# Mutations at the interface between a nanobody and a nucleotidyltransferase domain

The binder covers a surface made of a helix, the loop that follows it and several neighboring strands. This surface belongs to the target, a nucleotidyltransferase domain-containing protein from Gammaproteobacteria, and the binder is a 126-residue nanobody. All structures and binding outcomes here are computed predictions, and none comes from an experiment.

Target sequence: MNNFEIRTGLKDRHHRQLIQILTQTKHLDGALLFGSRAIGTYKDSSDIDIALEGNDLGINDLASVIDQLDQTTIPYKVDVLIKHQIENPDLIDHIEKHGIRLL

Starting binder sequence: QVQLVESGGALVQPGGSLRLSCAASGFSSRIYYLRWYRQAPGKEREWVAAIVPELDIRTYEDSVKGRFTISRDDARNTVYLQMNSLKPEDTAVYYCAARLLVLVGGRRVSTGYFHWGQGTQVTVSS

Numbering is sequential along each chain and follows no antibody scheme. Every mutation is made in the binder, and each variant is compared with the parent sequence, the best design up to that point.

## The target helix and its surroundings

L55W replaces a CDR2 leucine that rests against target His15, Arg16 and Ile19 and hydrogen-bonds to Arg16 through its own backbone. The model predicts impaired binding to the target, and the parent sequence stands. The variant cannot be placed reliably, but the large indole ring may be too bulky for this end of the helix.

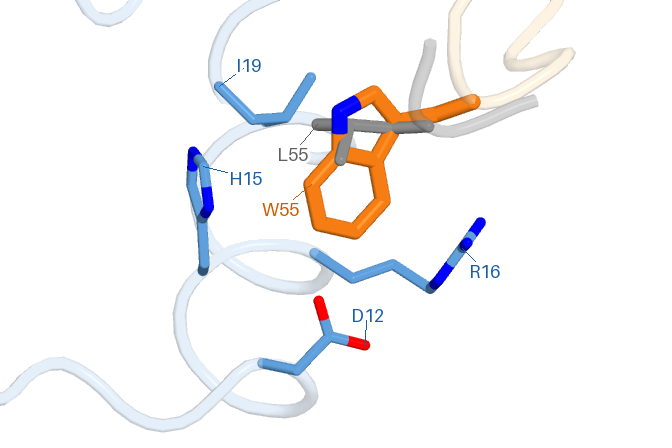
L55W is shown with the old side chain in gray, the new one in orange, and target Asp12, His15, Arg16 and Ile19 in blue. Throughout, dashed lines are the polar contacts of just the one model drawn; the text follows the consensus of the predictions, so the two can differ.

R58L and S110Q together alter a CDR2 arginine that grazes target Gln20 and a CDR3 serine that lies against target Arg101. The pair is predicted to be neutral for binding and is not kept. Both new residues retain the old contacts, and binder Arg107 no longer sits near the like-charged target Arg7, with no evident benefit.

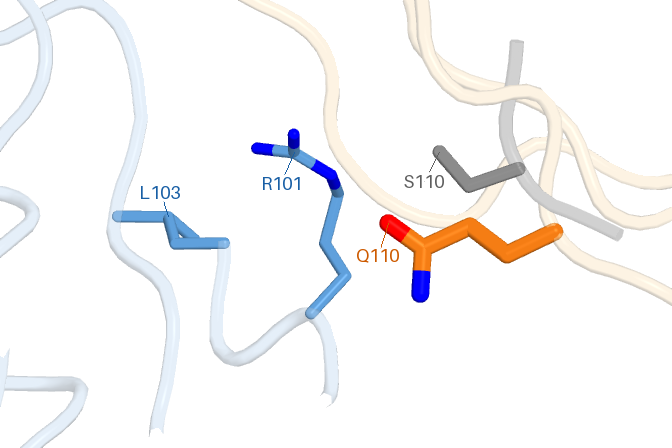
S110Q is shown beside target Arg101 and Leu103.

R35I removes a CDR1 arginine that hydrogen-bonds to the backbone of target Leu28 and forms a salt bridge with Asp29. Owing to this mutation, the modelled complex weakens, so Arg35 stays. No dependable binding geometry emerges, although an isoleucine side chain can supply neither polar interaction, which probably accounts for the loss.

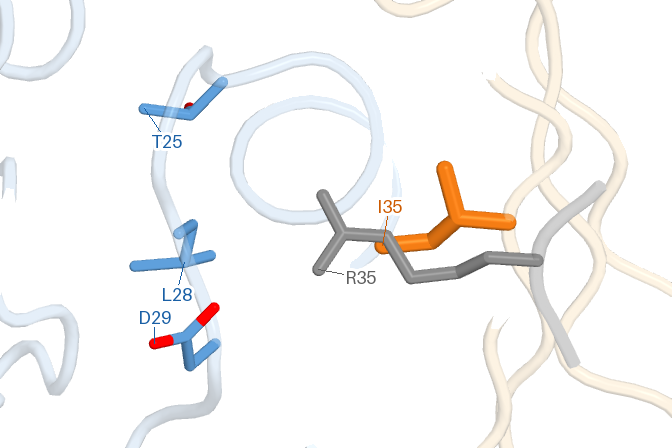
R35I is shown with target Thr25, Leu28 and Asp29.

T59H changes a CDR2 threonine that touches target Thr23 and Gln24 and hydrogen-bonds to the Thr23 backbone. Compared with the parent sequence, it produces equivalent predicted binding and is not adopted. His59 contacts target Gln20, Thr23 and Gln24, with hydrogen bonds to Thr23 and the Gln20 backbone, while binder Trp47 meets target Lys26. One polar arrangement apparently substitutes for another.

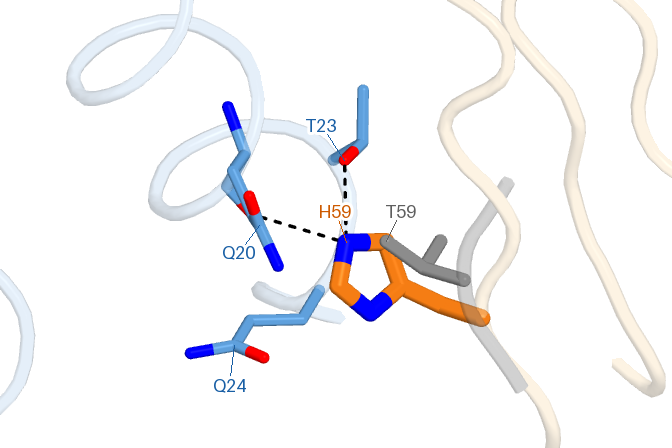
T59H is shown with target Gln20, Thr23 and Gln24.

V52T modifies the binder at a CDR2 valine that sits against target Ile19. Predicted affinity falls sharply, and valine is retained. The model finds no reliable placement for the variant. Threonine is nearly the same shape as valine, so the likely cost is burying a hydroxyl group against a nonpolar side chain.

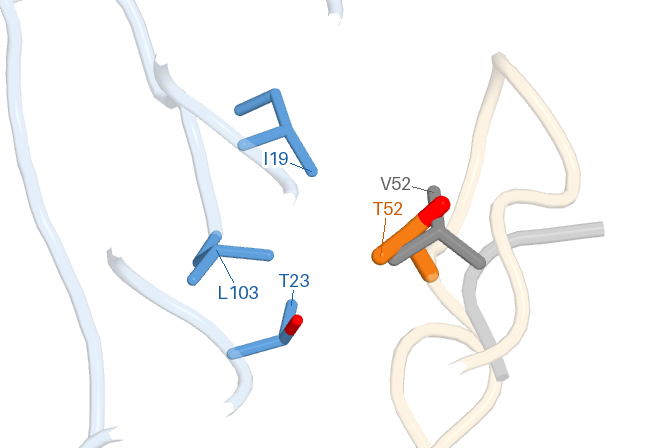
V52T is shown with target Ile19, Thr23 and Leu103.

L55F puts a phenyl ring in place of the leucine that covers target His15, Arg16 and Ile19. The model reports unaltered binding, and Leu55 remains. Phe55 covers the same residues without the backbone hydrogen bond, suggesting that a ring smaller than tryptophan's fits but adds nothing overall.

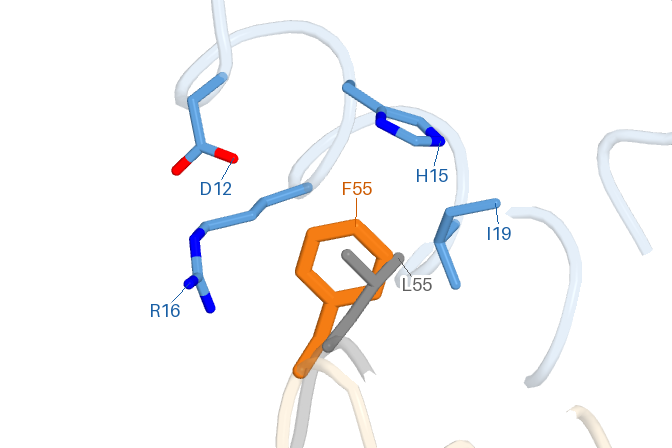
L55F is shown with target Asp12, His15, Arg16 and Ile19.

L55F is next combined with I57L, which changes a CDR2 isoleucine lying along target Arg16, Ile19 and Gln20. The pair is a predicted loss for binding and is dropped. Its contacts cannot be assigned with confidence. Since L55F alone is neutral, the altered branching at position 57 is the likely cause, at least beside Phe55.

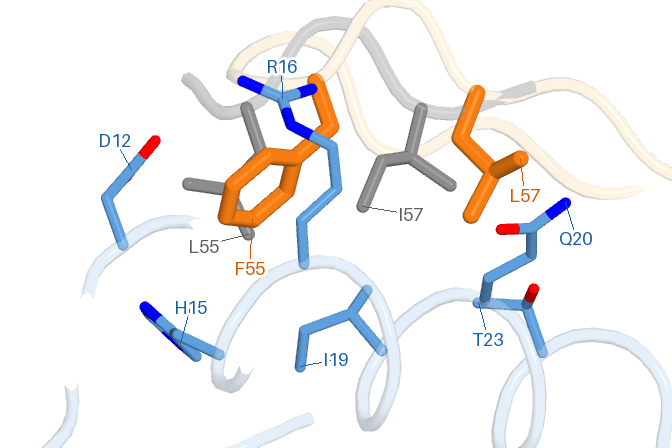
L55F and I57L are shown with target Asp12, His15, Arg16, Ile19, Gln20 and Thr23.

## The target strands and the adjoining helix

S110I replaces the CDR3 serine that touches target Arg101. Owing to this single mutation, the modelled complex strengthens greatly, and the variant becomes the parent sequence. Ile110 touches the same arginine, while binder Tyr32 loses contact with target Leu103. The contacts alone do not explain so large a gain, but isoleucine plausibly covers the aliphatic stem of Arg101 better than serine or glutamine does.

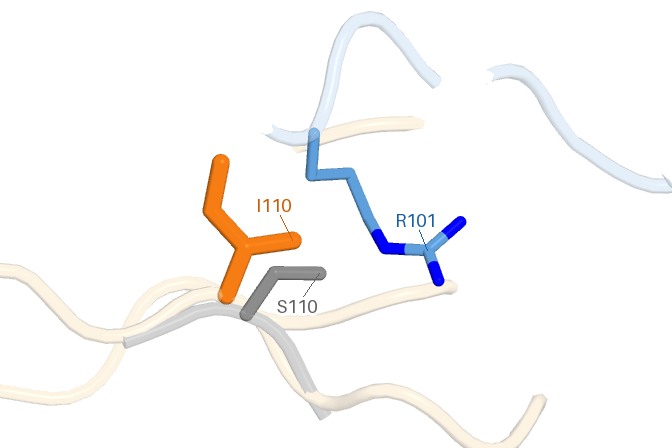
S110I is shown beside target Arg101.

L55Y and I57N replace the two aliphatic CDR2 residues that together span target His15, Arg16, Ile19 and Gln20. Relative to the parent sequence, they produce equivalent computed binding, and neither is kept. Tyr55 hydrogen-bonds to target His15 and rests on Arg16 and Ile19, Asn57 hydrogen-bonds to target Thr23, and binder Asp62 gains a salt bridge to target Lys26. These polar contacts may offset the lost nonpolar ones.

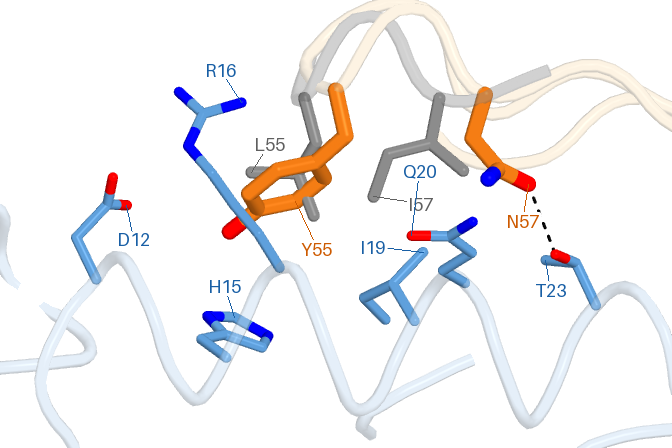
L55Y and I57N are shown with target Asp12, His15, Arg16, Ile19, Gln20 and Thr23.

R35Y modifies the binder at the arginine that engages the target's Leu28 backbone and Asp29 carboxylate. Predicted affinity falls steeply, and the mutation is discarded. No trustworthy structure results. As with isoleucine, the likely problem is the missing guanidinium group, and a rigid ring may also fit poorly here.

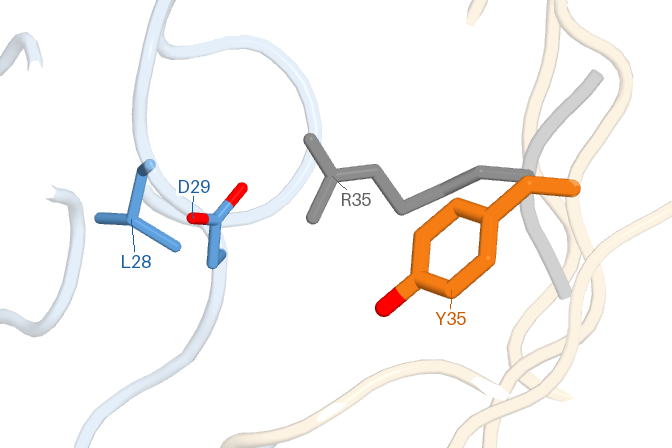
R35Y is laid onto the earlier design's pose, beside target Leu28 and Asp29.

R99S shortens a CDR3 arginine that hydrogen-bonds to the backbone of target Asp29, pairs with Glu53, and lies against Leu103 and the like-charged Arg101. The model predicts impaired binding, so the parent sequence is unchanged. Ser99 makes no consistent target contact, although binder Arg35 gains a hydrogen bond to the backbone of target Thr25. Serine seems too short to reach the strands.

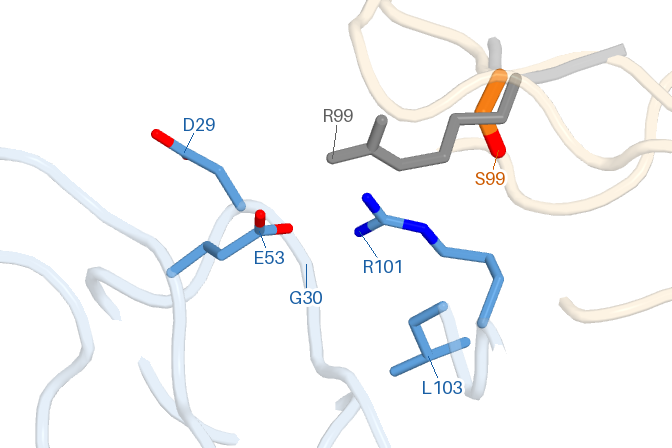
R99S is shown with target Asp29, Gly30, Glu53, Arg101 and Leu103.

Y33F removes the hydroxyl from a CDR1 tyrosine that leans on target Leu103. It is a predicted gain for binding and joins S110I in the parent sequence. Phe33 keeps the same contact, so the reason is not directly visible. One possibility is that the hydroxyl gives up water on binding without finding a partner.

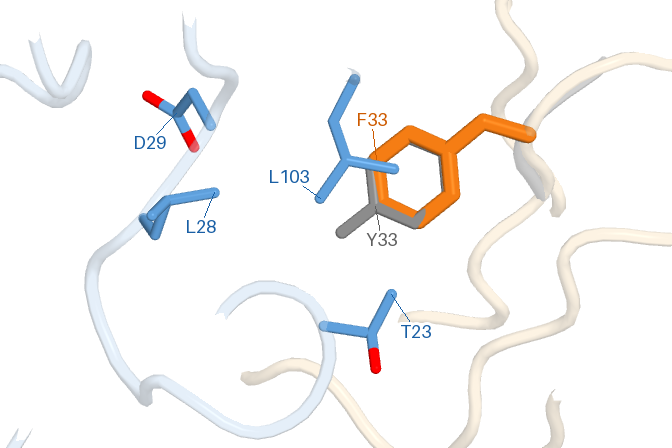
Y33F is shown with target Thr23, Leu28, Asp29 and Leu103.

## The helix near Arg16 and the strand around Leu102

Y32I and L55D change a CDR1 tyrosine that hydrogen-bonds to the backbone of target Leu102 and the leucine that covers target His15, Arg16 and Ile19. With both mutations the modelled complex weakens, and neither is carried forward. Ile32 touches target Leu103 but loses the hydrogen bond, and Asp55 keeps only its backbone bond to target Arg16. Among other shifts, binder Phe33 reaches target Thr23 and Asp29, while binder Arg99 leaves Leu103. Either mutation could contribute to the loss.

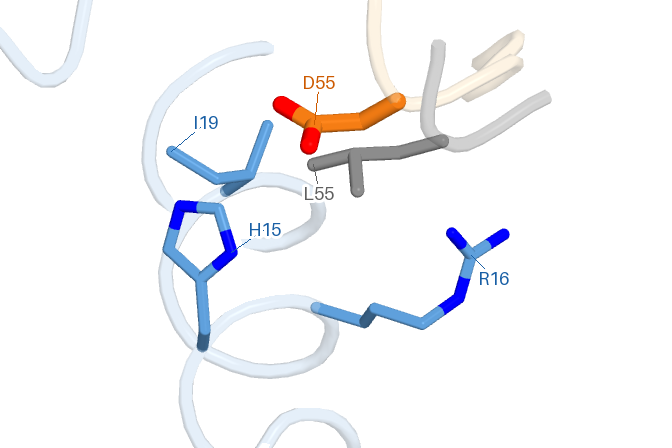
L55D, from the paired variant, is shown with target His15, Arg16 and Ile19.

L55Q and I110Q put glutamine in place of that same leucine and of the isoleucine on target Arg101. Compared with the parent sequence, they produce much looser predicted binding and are rejected. Gln55 retains only the backbone bond to target Arg16, Gln110 still touches Arg101, and the hydrogen bond to the target Thr23 backbone passes from binder Thr59 to Arg35. Reduced nonpolar coverage at both sites is a plausible cause, though their shares cannot be separated.

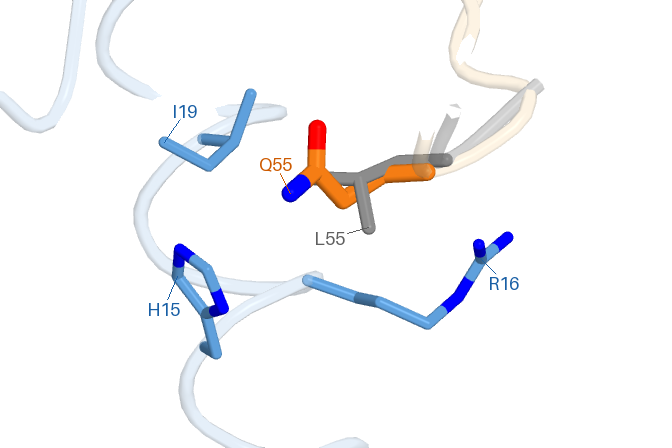
L55Q is shown with target His15, Arg16 and Ile19.

F33I modifies the binder at the ring that contacts target Leu103. Computed affinity falls, and Phe33 stays. Ile33 still reaches Leu103, but the salt bridge between binder Arg99 and target Glu53 disappears. The flat ring may support neighboring side chains in a way that a branched residue cannot.

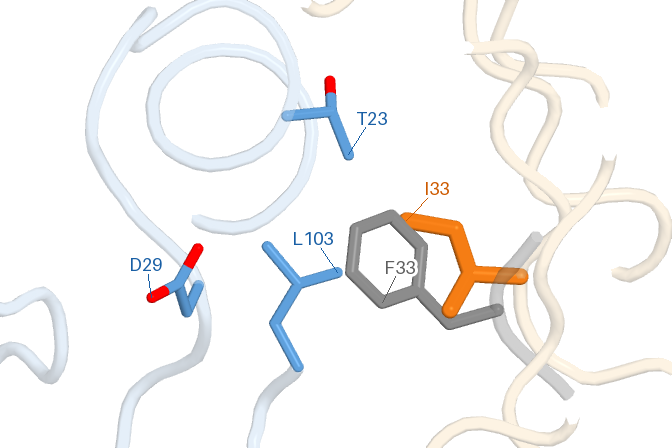
F33I is shown with target Thr23, Asp29 and Leu103.

L55D, now on its own, replaces the leucine lying over target His15, Arg16 and Ile19. The model indicates impaired binding, and leucine is kept. Asp55 loses those contacts and sits near target Asp12, so charge repulsion probably adds to the cost of the lost packing.

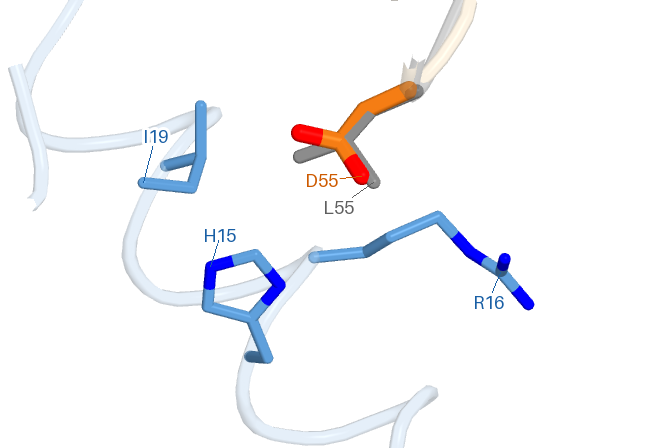
L55D alone is shown with target His15, Arg16 and Ile19.

## Around target Arg101 and Gln20

R99K and G112P both alter CDR3, where Arg99 engages target Asp29, Glu53, Arg101 and Leu103, and Gly112 only brushes Arg101. The pair is a predicted gain for binding, and both enter the parent sequence. Lys99 hydrogen-bonds to the backbones of target Asp29 and Leu103, rests on Leu103 and remains near Arg101, but lacks the Glu53 salt bridge. Pro112 stays at the margin. Binder Phe33 gains contact with target Thr23, and binder Arg35 takes over the Thr23 backbone bond from Thr59, which now touches target Gln20. Lysine may suit the backbone oxygens and proline may stiffen the loop, but neither effect is isolated.

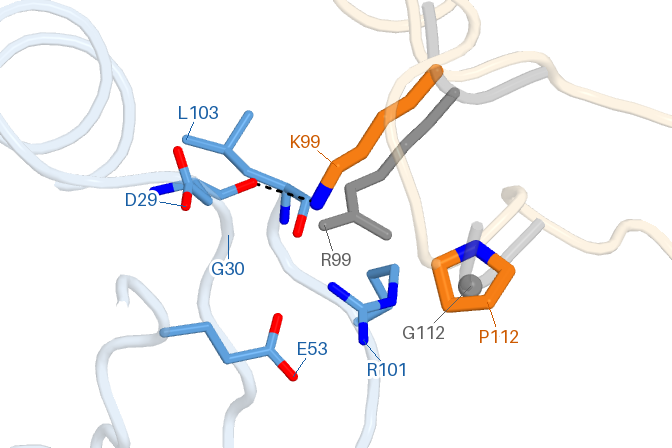
R99K and G112P are shown with target Asp29, Gly30, Glu53, Arg101 and Leu103.

R58Y replaces the CDR2 arginine that makes only glancing contact with target Gln20. The modelled complex stays about as strong as before, and the mutation is not kept. Tyr58 is just as peripheral, suggesting that this side chain contributes little to the interface.

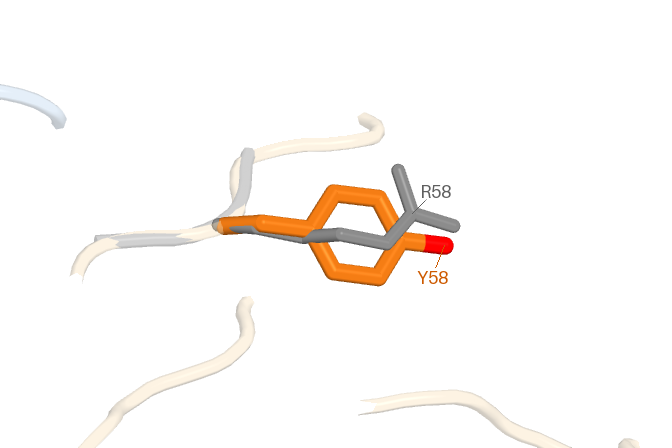
R58Y is shown with no target residue close enough to be drawn.

## The interface as a whole

The best design carries Y33F, R99K, S110I and G112P. It is predicted to bind far better than the starting sequence, and its interface is modelled with confidence.

Final binder sequence: QVQLVESGGALVQPGGSLRLSCAASGFSSRIYFLRWYRQAPGKEREWVAAIVPELDIRTYEDSVKGRFTISRDDARNTVYLQMNSLKPEDTAVYYCAAKLLVLVGGRRVITPYFHWGQGTQVTVSS

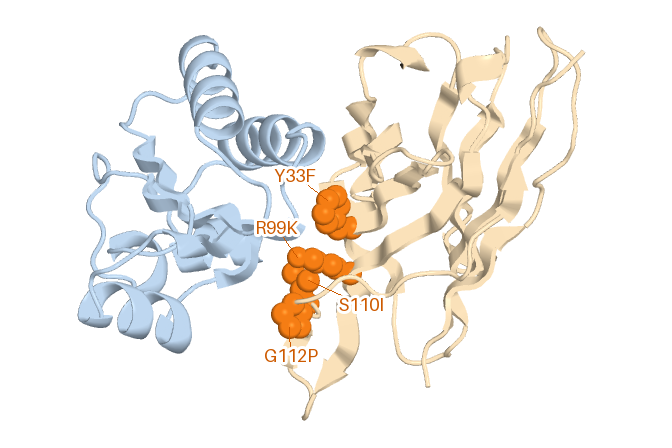
The final complex is shown with the target in pale blue, the binder in pale orange, and the side chains that differ from the start as orange spheres.

On the target helix, the predictions favor a nonpolar valine at binder position 52 against Ile19, with leucine or phenylalanine at 55 and isoleucine at 57. Tyr55 with Asn57 is a comparable alternative, position 59 accepts threonine or histidine, and position 58 appears permissive. Along the following loop they favor arginine at binder position 35, which in the final model hydrogen-bonds to the backbones of target Thr23, Thr25 and Leu28.

On the strands, they favor hydrophobic Ile110 against target Arg101 and aromatic Phe33 against target Leu103, with Tyr32 retained at the target Leu102 backbone. Binder position 99 does best with a long, positively charged side chain, particularly lysine accompanied by Pro112.

The predictions argue against threonine at 52, tryptophan or aspartate at 55, and leucine at 57 beside Phe55. They also disfavor removing the arginine at 35 or the ring at 33, shortening 99 to serine, and leaving a polar side chain at 110.